Scientist: What is the target?

Colleague: A RimI-like enzyme from Actinomycetes, annotated as a ribosomal protein S18 acetylase. The sequence may cover just one domain.

Scientist: And the site?

Colleague: A surface where helices, strands and loops meet. All structures and binding effects here are computed, not measured.

Scientist: The target sequence is: MRTVHGLEALAVVDDLIALYADVFTGPPWNEGPEDVADFRRRLHEDAARPGFRAVLTADGFATGWPTELPLPDVQAYQEIVDHLGPERVVELLDGVFEVNELAVRASARRRGVGRRLLDEVVGDAPRAWLVTSRDAPDAVAFYRRAGWREIAPAPAYHGDLIVFRTAATQPA

The starting nanobody is: EVQLVESGGGLVQTGDSLRLSCAASGSTLANYKRAWFRQAPGKQRELVARVSDSGTATYADFAKVRFTISRDTAKQTVYLQMSSLRPEDTAVYYCAVKEYFFQYWGQGTQVTVSS

Computed backbone of the complex, before any changes:
Amino acid sequence: MRTVHGLEALAVVDDLIALYADVFTGPPWNEGPEDVADFRRRLHEDAARPGFRAVLTADGFATGWPTELPLPDVQAYQEIVDHLGPERVVELLDGVFEVNELAVRASARRRGVGRRLLDEVVGDAPRAWLVTSRDAPDAVAFYRRAGWREIAPAPAYHGDLIVFRTAATQPA
Amino acid sequence: EVQLVESGGGLVQTGDSLRLSCAASGSTLANYKRAWFRQAPGKQRELVARVSDSGTATYADFAKVRFTISRDTAKQTVYLQMSSLRPEDTAVYYCAVKEYFFQYWGQGTQVTVSS
Repeated sequence: MRTVHGLEALAVVDDLIALYADVFTGPPWNEGPEDVADFRRRLHEDAARPGFRAVLTADGFATGWPTELPLPDVQAYQEIVDHLGPERVVELLDGVFEVNELAVRASARRRGVGRRLLDEVVGDAPRAWLVTSRDAPDAVAFYRRAGWREIAPAPAYHGDLIVFRTAATQPA
Repeated sequence: EVQLVESGGGLVQTGDSLRLSCAASGSTLANYKRAWFRQAPGKQRELVARVSDSGTATYADFAKVRFTISRDTAKQTVYLQMSSLRPEDTAVYYCAVKEYFFQYWGQGTQVTVSS
């Protein structure tokens, strides 16, 4: 298992892209070369973020970084603001480590690779958060078994976003 | 919050054409992929067509000749033009979007093709 920080990730960019392609070229979206190119572009942008790190093995990878506010001005992050409300975004996410990608090859799933990648990318961060969808029940079950706490949505939120946050810092 | 609303489904005859629409509502959408999927009774959901944020379209083999995906960015709408419909195209058709690490799905619209 290898951890890279910041722009060091560009030294392993081809390995990360190969893992991404292997995981996401199948159903449901059957992603292709343009989708892989989009991931390469996002990875270059993300690697420049303060505190970015990536963890990889032969079978998968994870990425993340400490949250800076305001969240990016794209719909995915606006959905998080809608889910939590602007006050809880500040309270719960400011400076908190975001797990952004977690990908495991189909041939290596259910062998604890995903859990090891999740634990390593979070590392010693006092708190971490991530999002998934109600429409991804295997992911929801995985994060629940990992002990992550689902945060209740604001009363007006009716979408499918699920926000997970670590329940507490590493045991004292 | 993103909401996806499909329309344009219905009962048609073999050889007919049909245009499905999917309108997205909510905050401004950027850097997203849009797709049509379908699910026939007793079968798994399958990709019909997708269009990237750069406008590149990709089709399932069964759709390459007969179906066209397009989008109207100003209206945040994606279309599926279906031609030469066959009974095998009978399914619930779902609009979906993927933005960053999220996937959003519509409720689906029924397309039924009789002989």

Both are numbered sequentially, without an antibody scheme. What does the binder edit set K33V+R50I+Y100G do to affinity?

Colleague: It is predicted to reduce it. Two positive charges in CDR1 and CDR2 become hydrophobic, and CDR3 loses a ring. Neither this design nor the start docks convincingly, so there are no contacts to compare.

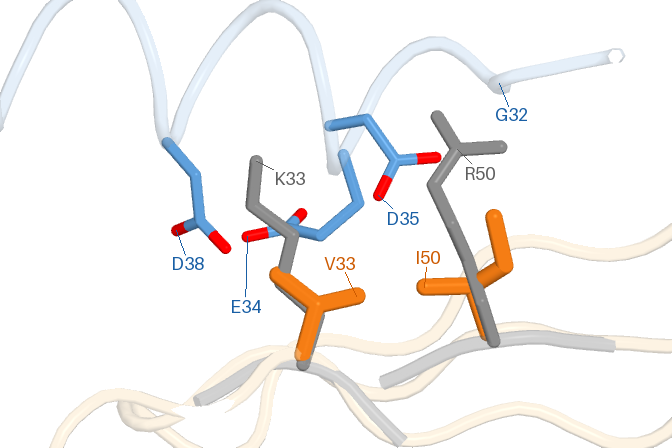
Binder edits K33V and R50I near target E34, D35 and D38, with old side chains gray, new ones orange and target residues blue. In every panel, a dashed line is a polar contact in that particular model; a bond that most other predictions lack is treated as absent in the text.

Scientist: Does L29F+A35V+R50H bind more tightly than the incumbent, our best so far?

Colleague: No, less tightly, by prediction. CDR1 gains bulk and CDR2 loses an arginine, but without a reliable pose the cause is unclear.

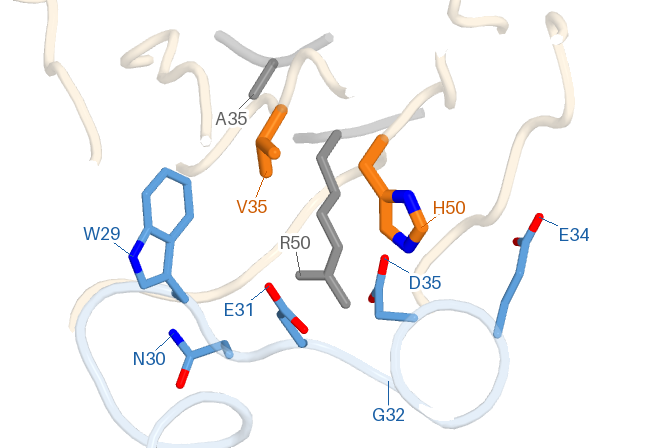
Binder edits A35V and R50H near target W29, N30, E31 and D35.

Scientist: Is complex formation favoured or disfavoured by E99Y?

Colleague: Disfavoured in the model. A CDR3 acid becomes aromatic, and the binder still finds no settled position.

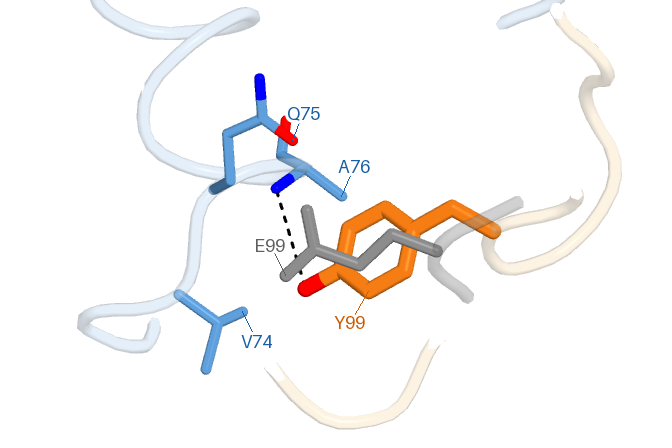
Binder edit E99Y near target V74, Q75 and A76.

Scientist: Is binding worse or better with Y100D?

Colleague: Predicted worse. This is the opposite exchange, ring to acid, at the next position, again with no dependable contacts to explain it.

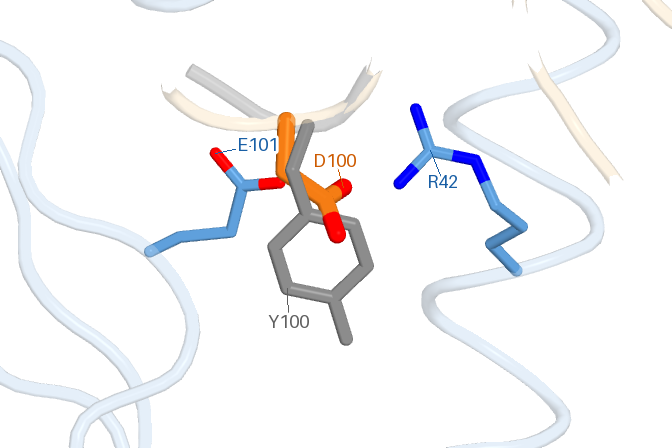
Binder edit Y100D near target R42 and E101.

Scientist: Would K33W+S52H+Q103L disrupt binding?

Colleague: Yes, binding is expected to suffer. CDR1 and CDR2 each gain a ring and CDR3 loses an amide, but docking stays uncertain. The start remains the incumbent.

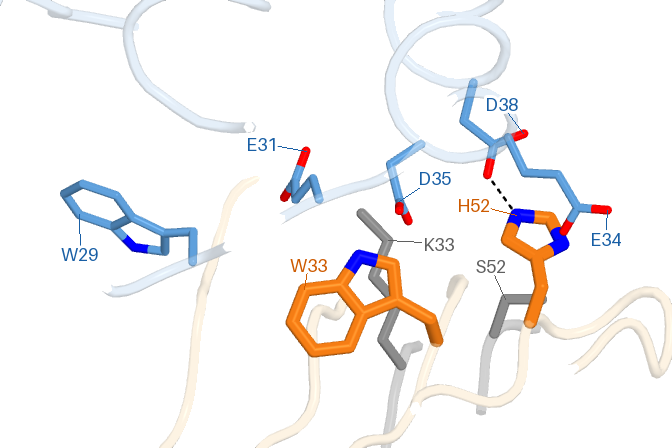
Binder edits K33W and S52H near target W29, E34, D35 and D38.

Scientist: Rate Y104G as a modification.

Colleague: Most likely beneficial: predicted binding improves, and it becomes the incumbent. A credible pose appears, although the glycine makes no lasting contact. Removing a bulky ring at the end of CDR3 may give the loop room or flexibility to settle.

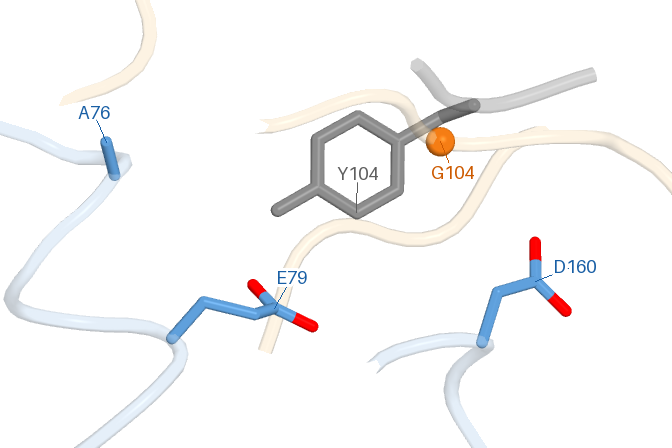
Binder edit Y104G near target A76, E79 and D160.

Scientist: What does E99Y+Y100D+Q103R do to affinity?

Colleague: It raises predicted affinity, and all three edits carry forward. The pose shifts. Binder Y99 packs against target Q75 and A76, while binder D100 takes over the hydrogen bonds E99 made to their backbone. Unlike the old tyrosine, D100 does not touch target R42.

Binder Q103 contacted only target W29. The arginine packs against target F24 and W29, hydrogen-bonds to Y20, and forms salt bridges with E31 and E101. Its long, positive side chain plausibly suits that mix of rings and acids. Still, no edit can take sole credit, and the first two each lost when made alone on the starting design.

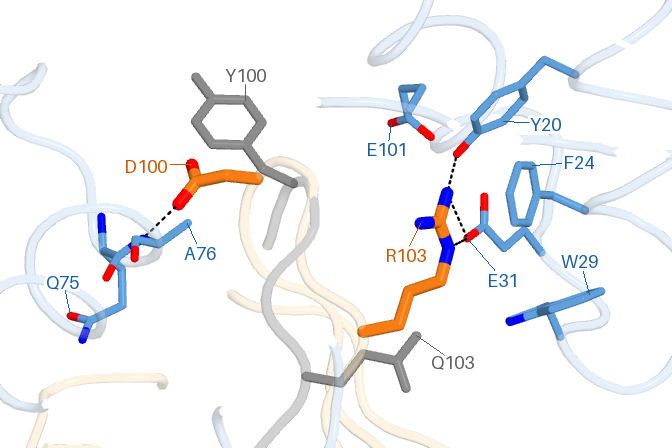
Binder edits Y100D and Q103R near target Y20, F24, W29, E31, Q75, A76 and E101.

Scientist: Does D53T bind more tightly than the incumbent?

Colleague: No, about as tightly in the prediction, so it is not kept. The CDR2 aspartate has no stable partner and the threonine only grazes target E34, suggesting a peripheral position.

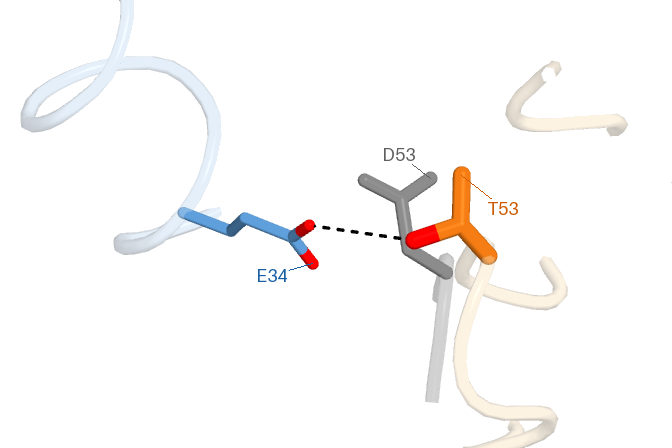
Binder edit D53T near target E34.

Scientist: Is complex formation favoured or disfavoured by T28I+N31R+R34I?

Colleague: Strongly favoured in the model, making this the incumbent. None of these CDR1 positions held a steady contact before, and now only R31 brushes target Q75. Elsewhere, binder Q3 gains contacts with target H158 and G159, while binder V2 and S27 let go of target Q75. The contacts don't explain so large a gain; an effect on the loop's shape is possible.

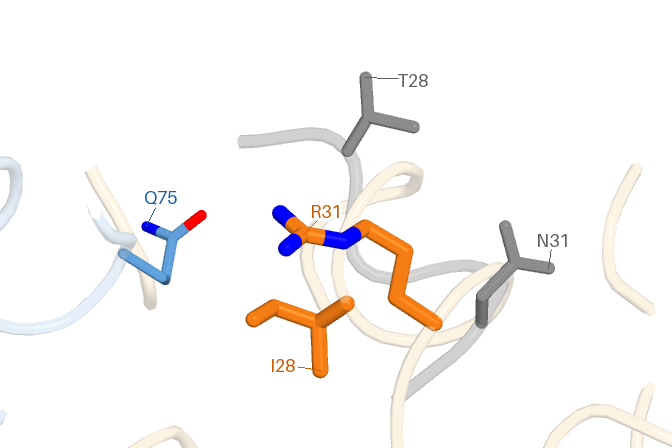
Binder edits T28I and N31R near target Q75.

Scientist: Is binding worse or better with S27G+Y32F+D100T?

Colleague: Much worse, as modelled, and the pose is no longer reliable. In the incumbent, binder S27 has no steady partner, Y32 rests on target Q75, and D100 hydrogen-bonds to the backbone of target Q75 and A76. Threonine may be a poor substitute for that carboxylate, but the edits can't be separated.

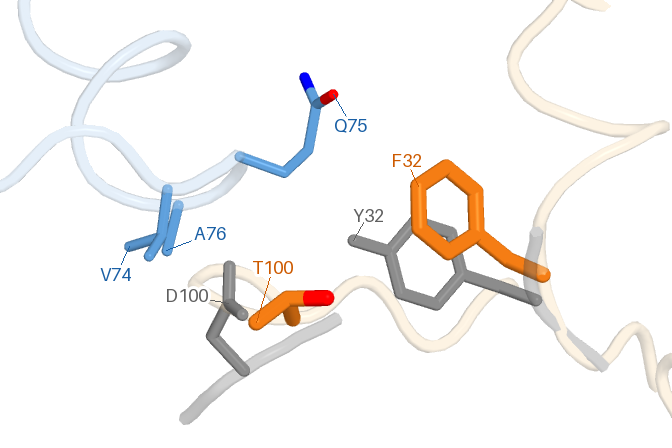
Binder edits Y32F and D100T near target V74, Q75 and A76.

Scientist: Would Y99F+F101T+F102Q disrupt binding?

Colleague: Yes, severely, by prediction, leaving no convincing pose. Binder Y99 loses only a hydroxyl, but two neighbouring rings become polar side chains. Binder F101 had packed against target A76, Y77 and N100, and binder F102 against target V131, T132, S133 and L161. Losing that hydrophobic packing is a plausible cause.

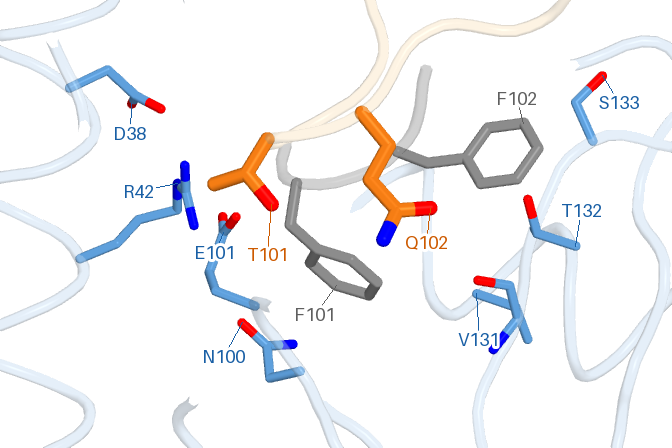
Binder edits F101T and F102Q near target N100, V131, T132 and S133.

Scientist: Rate K98S+F101L+F102Y.

Colleague: Most likely very harmful: predicted binding falls sharply and docking becomes uncertain. Serine cannot replace binder K98's salt bridge to target D35, though it removes a positive charge near target R42. The phenylalanine edits are chemically mild, so either their fit is exacting or the lysine matters greatly, or both.

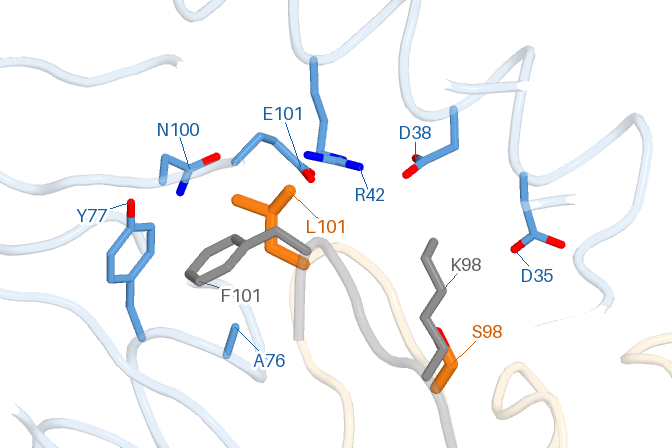
Binder edits K98S and F101L near target D35, R42, A76, Y77 and N100.

Scientist: What does F101N do to affinity?

Colleague: It greatly reduces predicted affinity, and no trustworthy pose remains. This single edit isolates the position. A small polar amide presumably cannot fill the space the ring occupies against target A76, Y77 and N100.

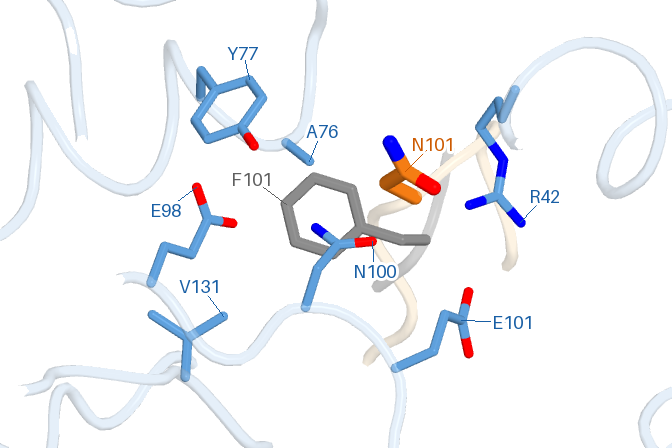
Binder edit F101N near target A76, Y77 and N100.

Scientist: Does S27N+Y32M+F101R bind more tightly than the incumbent?

Colleague: No, far less tightly in the model. Binder position 27 stays unengaged, and M32 still packs on target Q75. The pose shifts, with binder R101 leaving the phenylalanine's spot to pack on target F24 and W29 and form a salt bridge with target E101. Binder Q3 loses target H158. The new salt bridge apparently does not make up for what is lost.

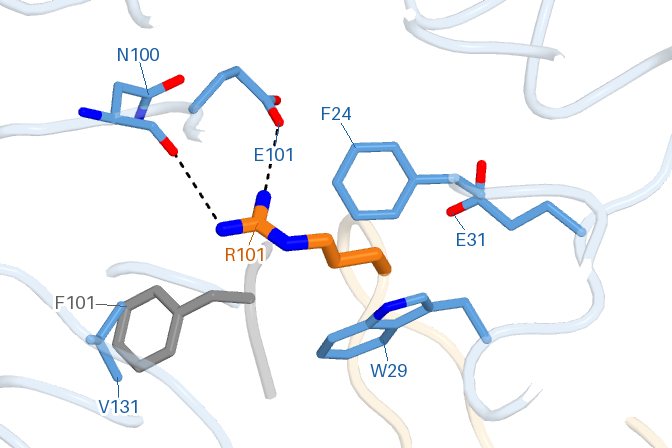
Binder edit F101R near target F24, W29, N100 and E101.

Scientist: Is complex formation favoured or disfavoured by R50S+Y99F+G104S?

Colleague: Strongly disfavoured, by prediction. Binder F99 keeps the tyrosine's packing, and S104 adds a hydrogen bond to target D160 where glycine only skimmed target S133. But S50 loses the long CDR2 arginine's hydrogen bonds to the backbone of target W29 and N30, and binder Q3 releases target H158 and G159. Those losses may outweigh the gain.

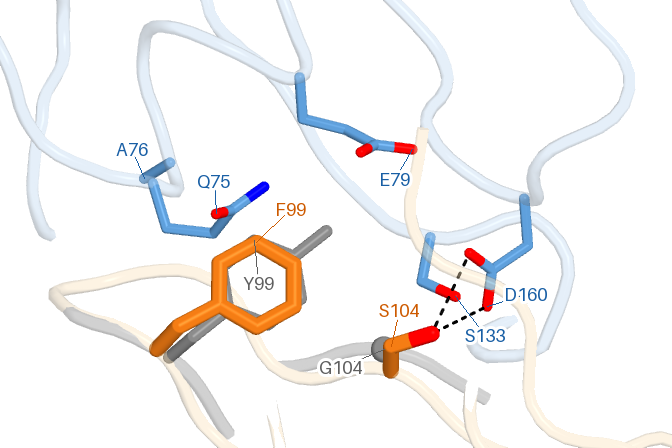
Binder edits Y99F and G104S near target Q75, A76, S133 and D160.

Scientist: Is binding worse or better with K33R+K98S+G104R?

Colleague: Predicted to be far worse, with no settled pose. Binder K33 had formed salt bridges with target E34 and D35, and arginine at least keeps the charge. Binder K98's bridge goes, however, and bulk returns at position 104, where removing it had helped. Either could contribute.

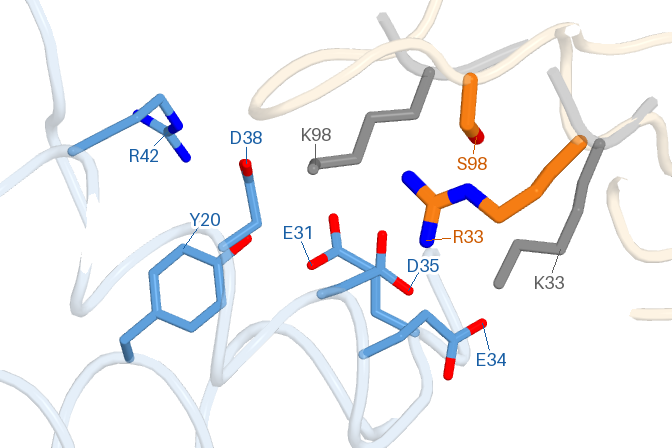
Binder edits K33R and K98S near target E31, E34, D35 and R42.

Scientist: Would R50L+D100S+F102I disrupt binding?

Colleague: Yes, the predicted loss is large and the pose becomes doubtful. Binder R50 and D100, which both hydrogen-bond to target backbone, lose their charged groups. Binder F102 trades its flat ring for a branched chain that may fit target V131 and L161 less well. The blame can't be divided.

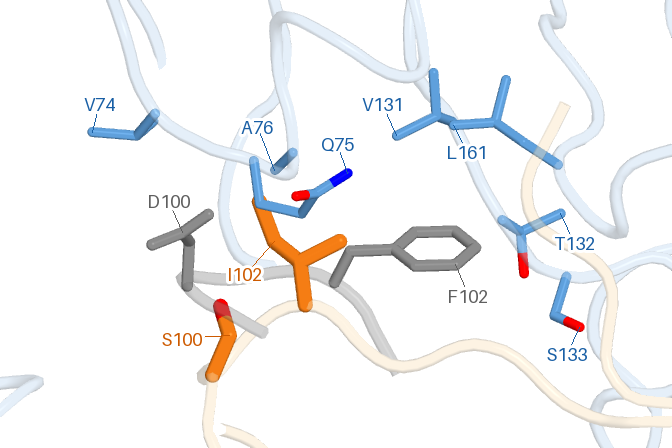
Binder edits D100S and F102I near target Q75, A76, V131 and L161.

Scientist: Which design is best overall?

Colleague: The one carrying T28I+N31R+R34I+E99Y+Y100D+Q103R+Y104G. It has a confidently modelled interface and far better predicted binding than the start.

Its sequence is: EVQLVESGGGLVQTGDSLRLSCAASGSILARYKIAWFRQAPGKQRELVARVSDSGTATYADFAKVRFTISRDTAKQTVYLQMSSLRPEDTAVYYCAVKYDFFRGWGQGTQVTVSS

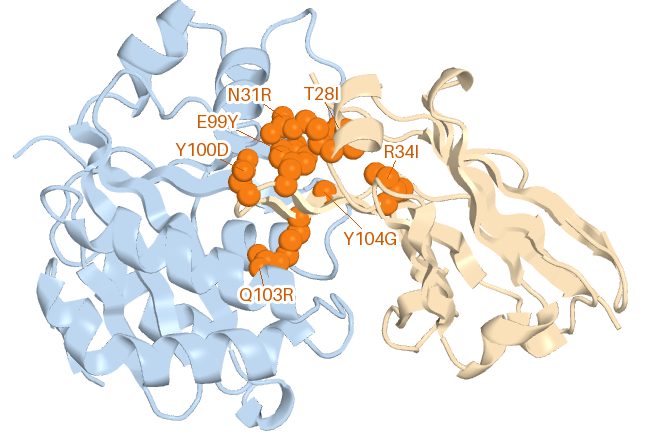
The final complex, with the target pale blue, the binder pale orange and side chains that differ from the start as orange spheres.

Scientist: So what does this target want from a binder?

Colleague: The predictions favour an interface centred on CDR3. Binder F101 and F102 supply rings for the target's A76/Y77 and V131/L161 patches, with the clearest evidence for F101. Binder Y99 adds aromatic packing on target Q75 and A76, and D100 hydrogen-bonds to their backbone. Binder R103 reaches both rings and acids, and glycine is favoured over tyrosine at 104.

Around that core, binder K33 and K98 put positive charge by the target's E34/D35 region, and binder R50 holds the backbone of target W29 and N30. The framework helps too, with the binder's N-terminus along target H158 to D160 and binder W105 against target D135 to P137. The CDR1 trio I28, R31 and I34 is favoured as a set, despite little direct contact.

The predictions argue against replacing either CDR3 phenylalanine, restoring bulk at 104, or stripping the charges from binder R50, K98 and D100. Most of those warnings come from combined edits, so they are less certain for any single position.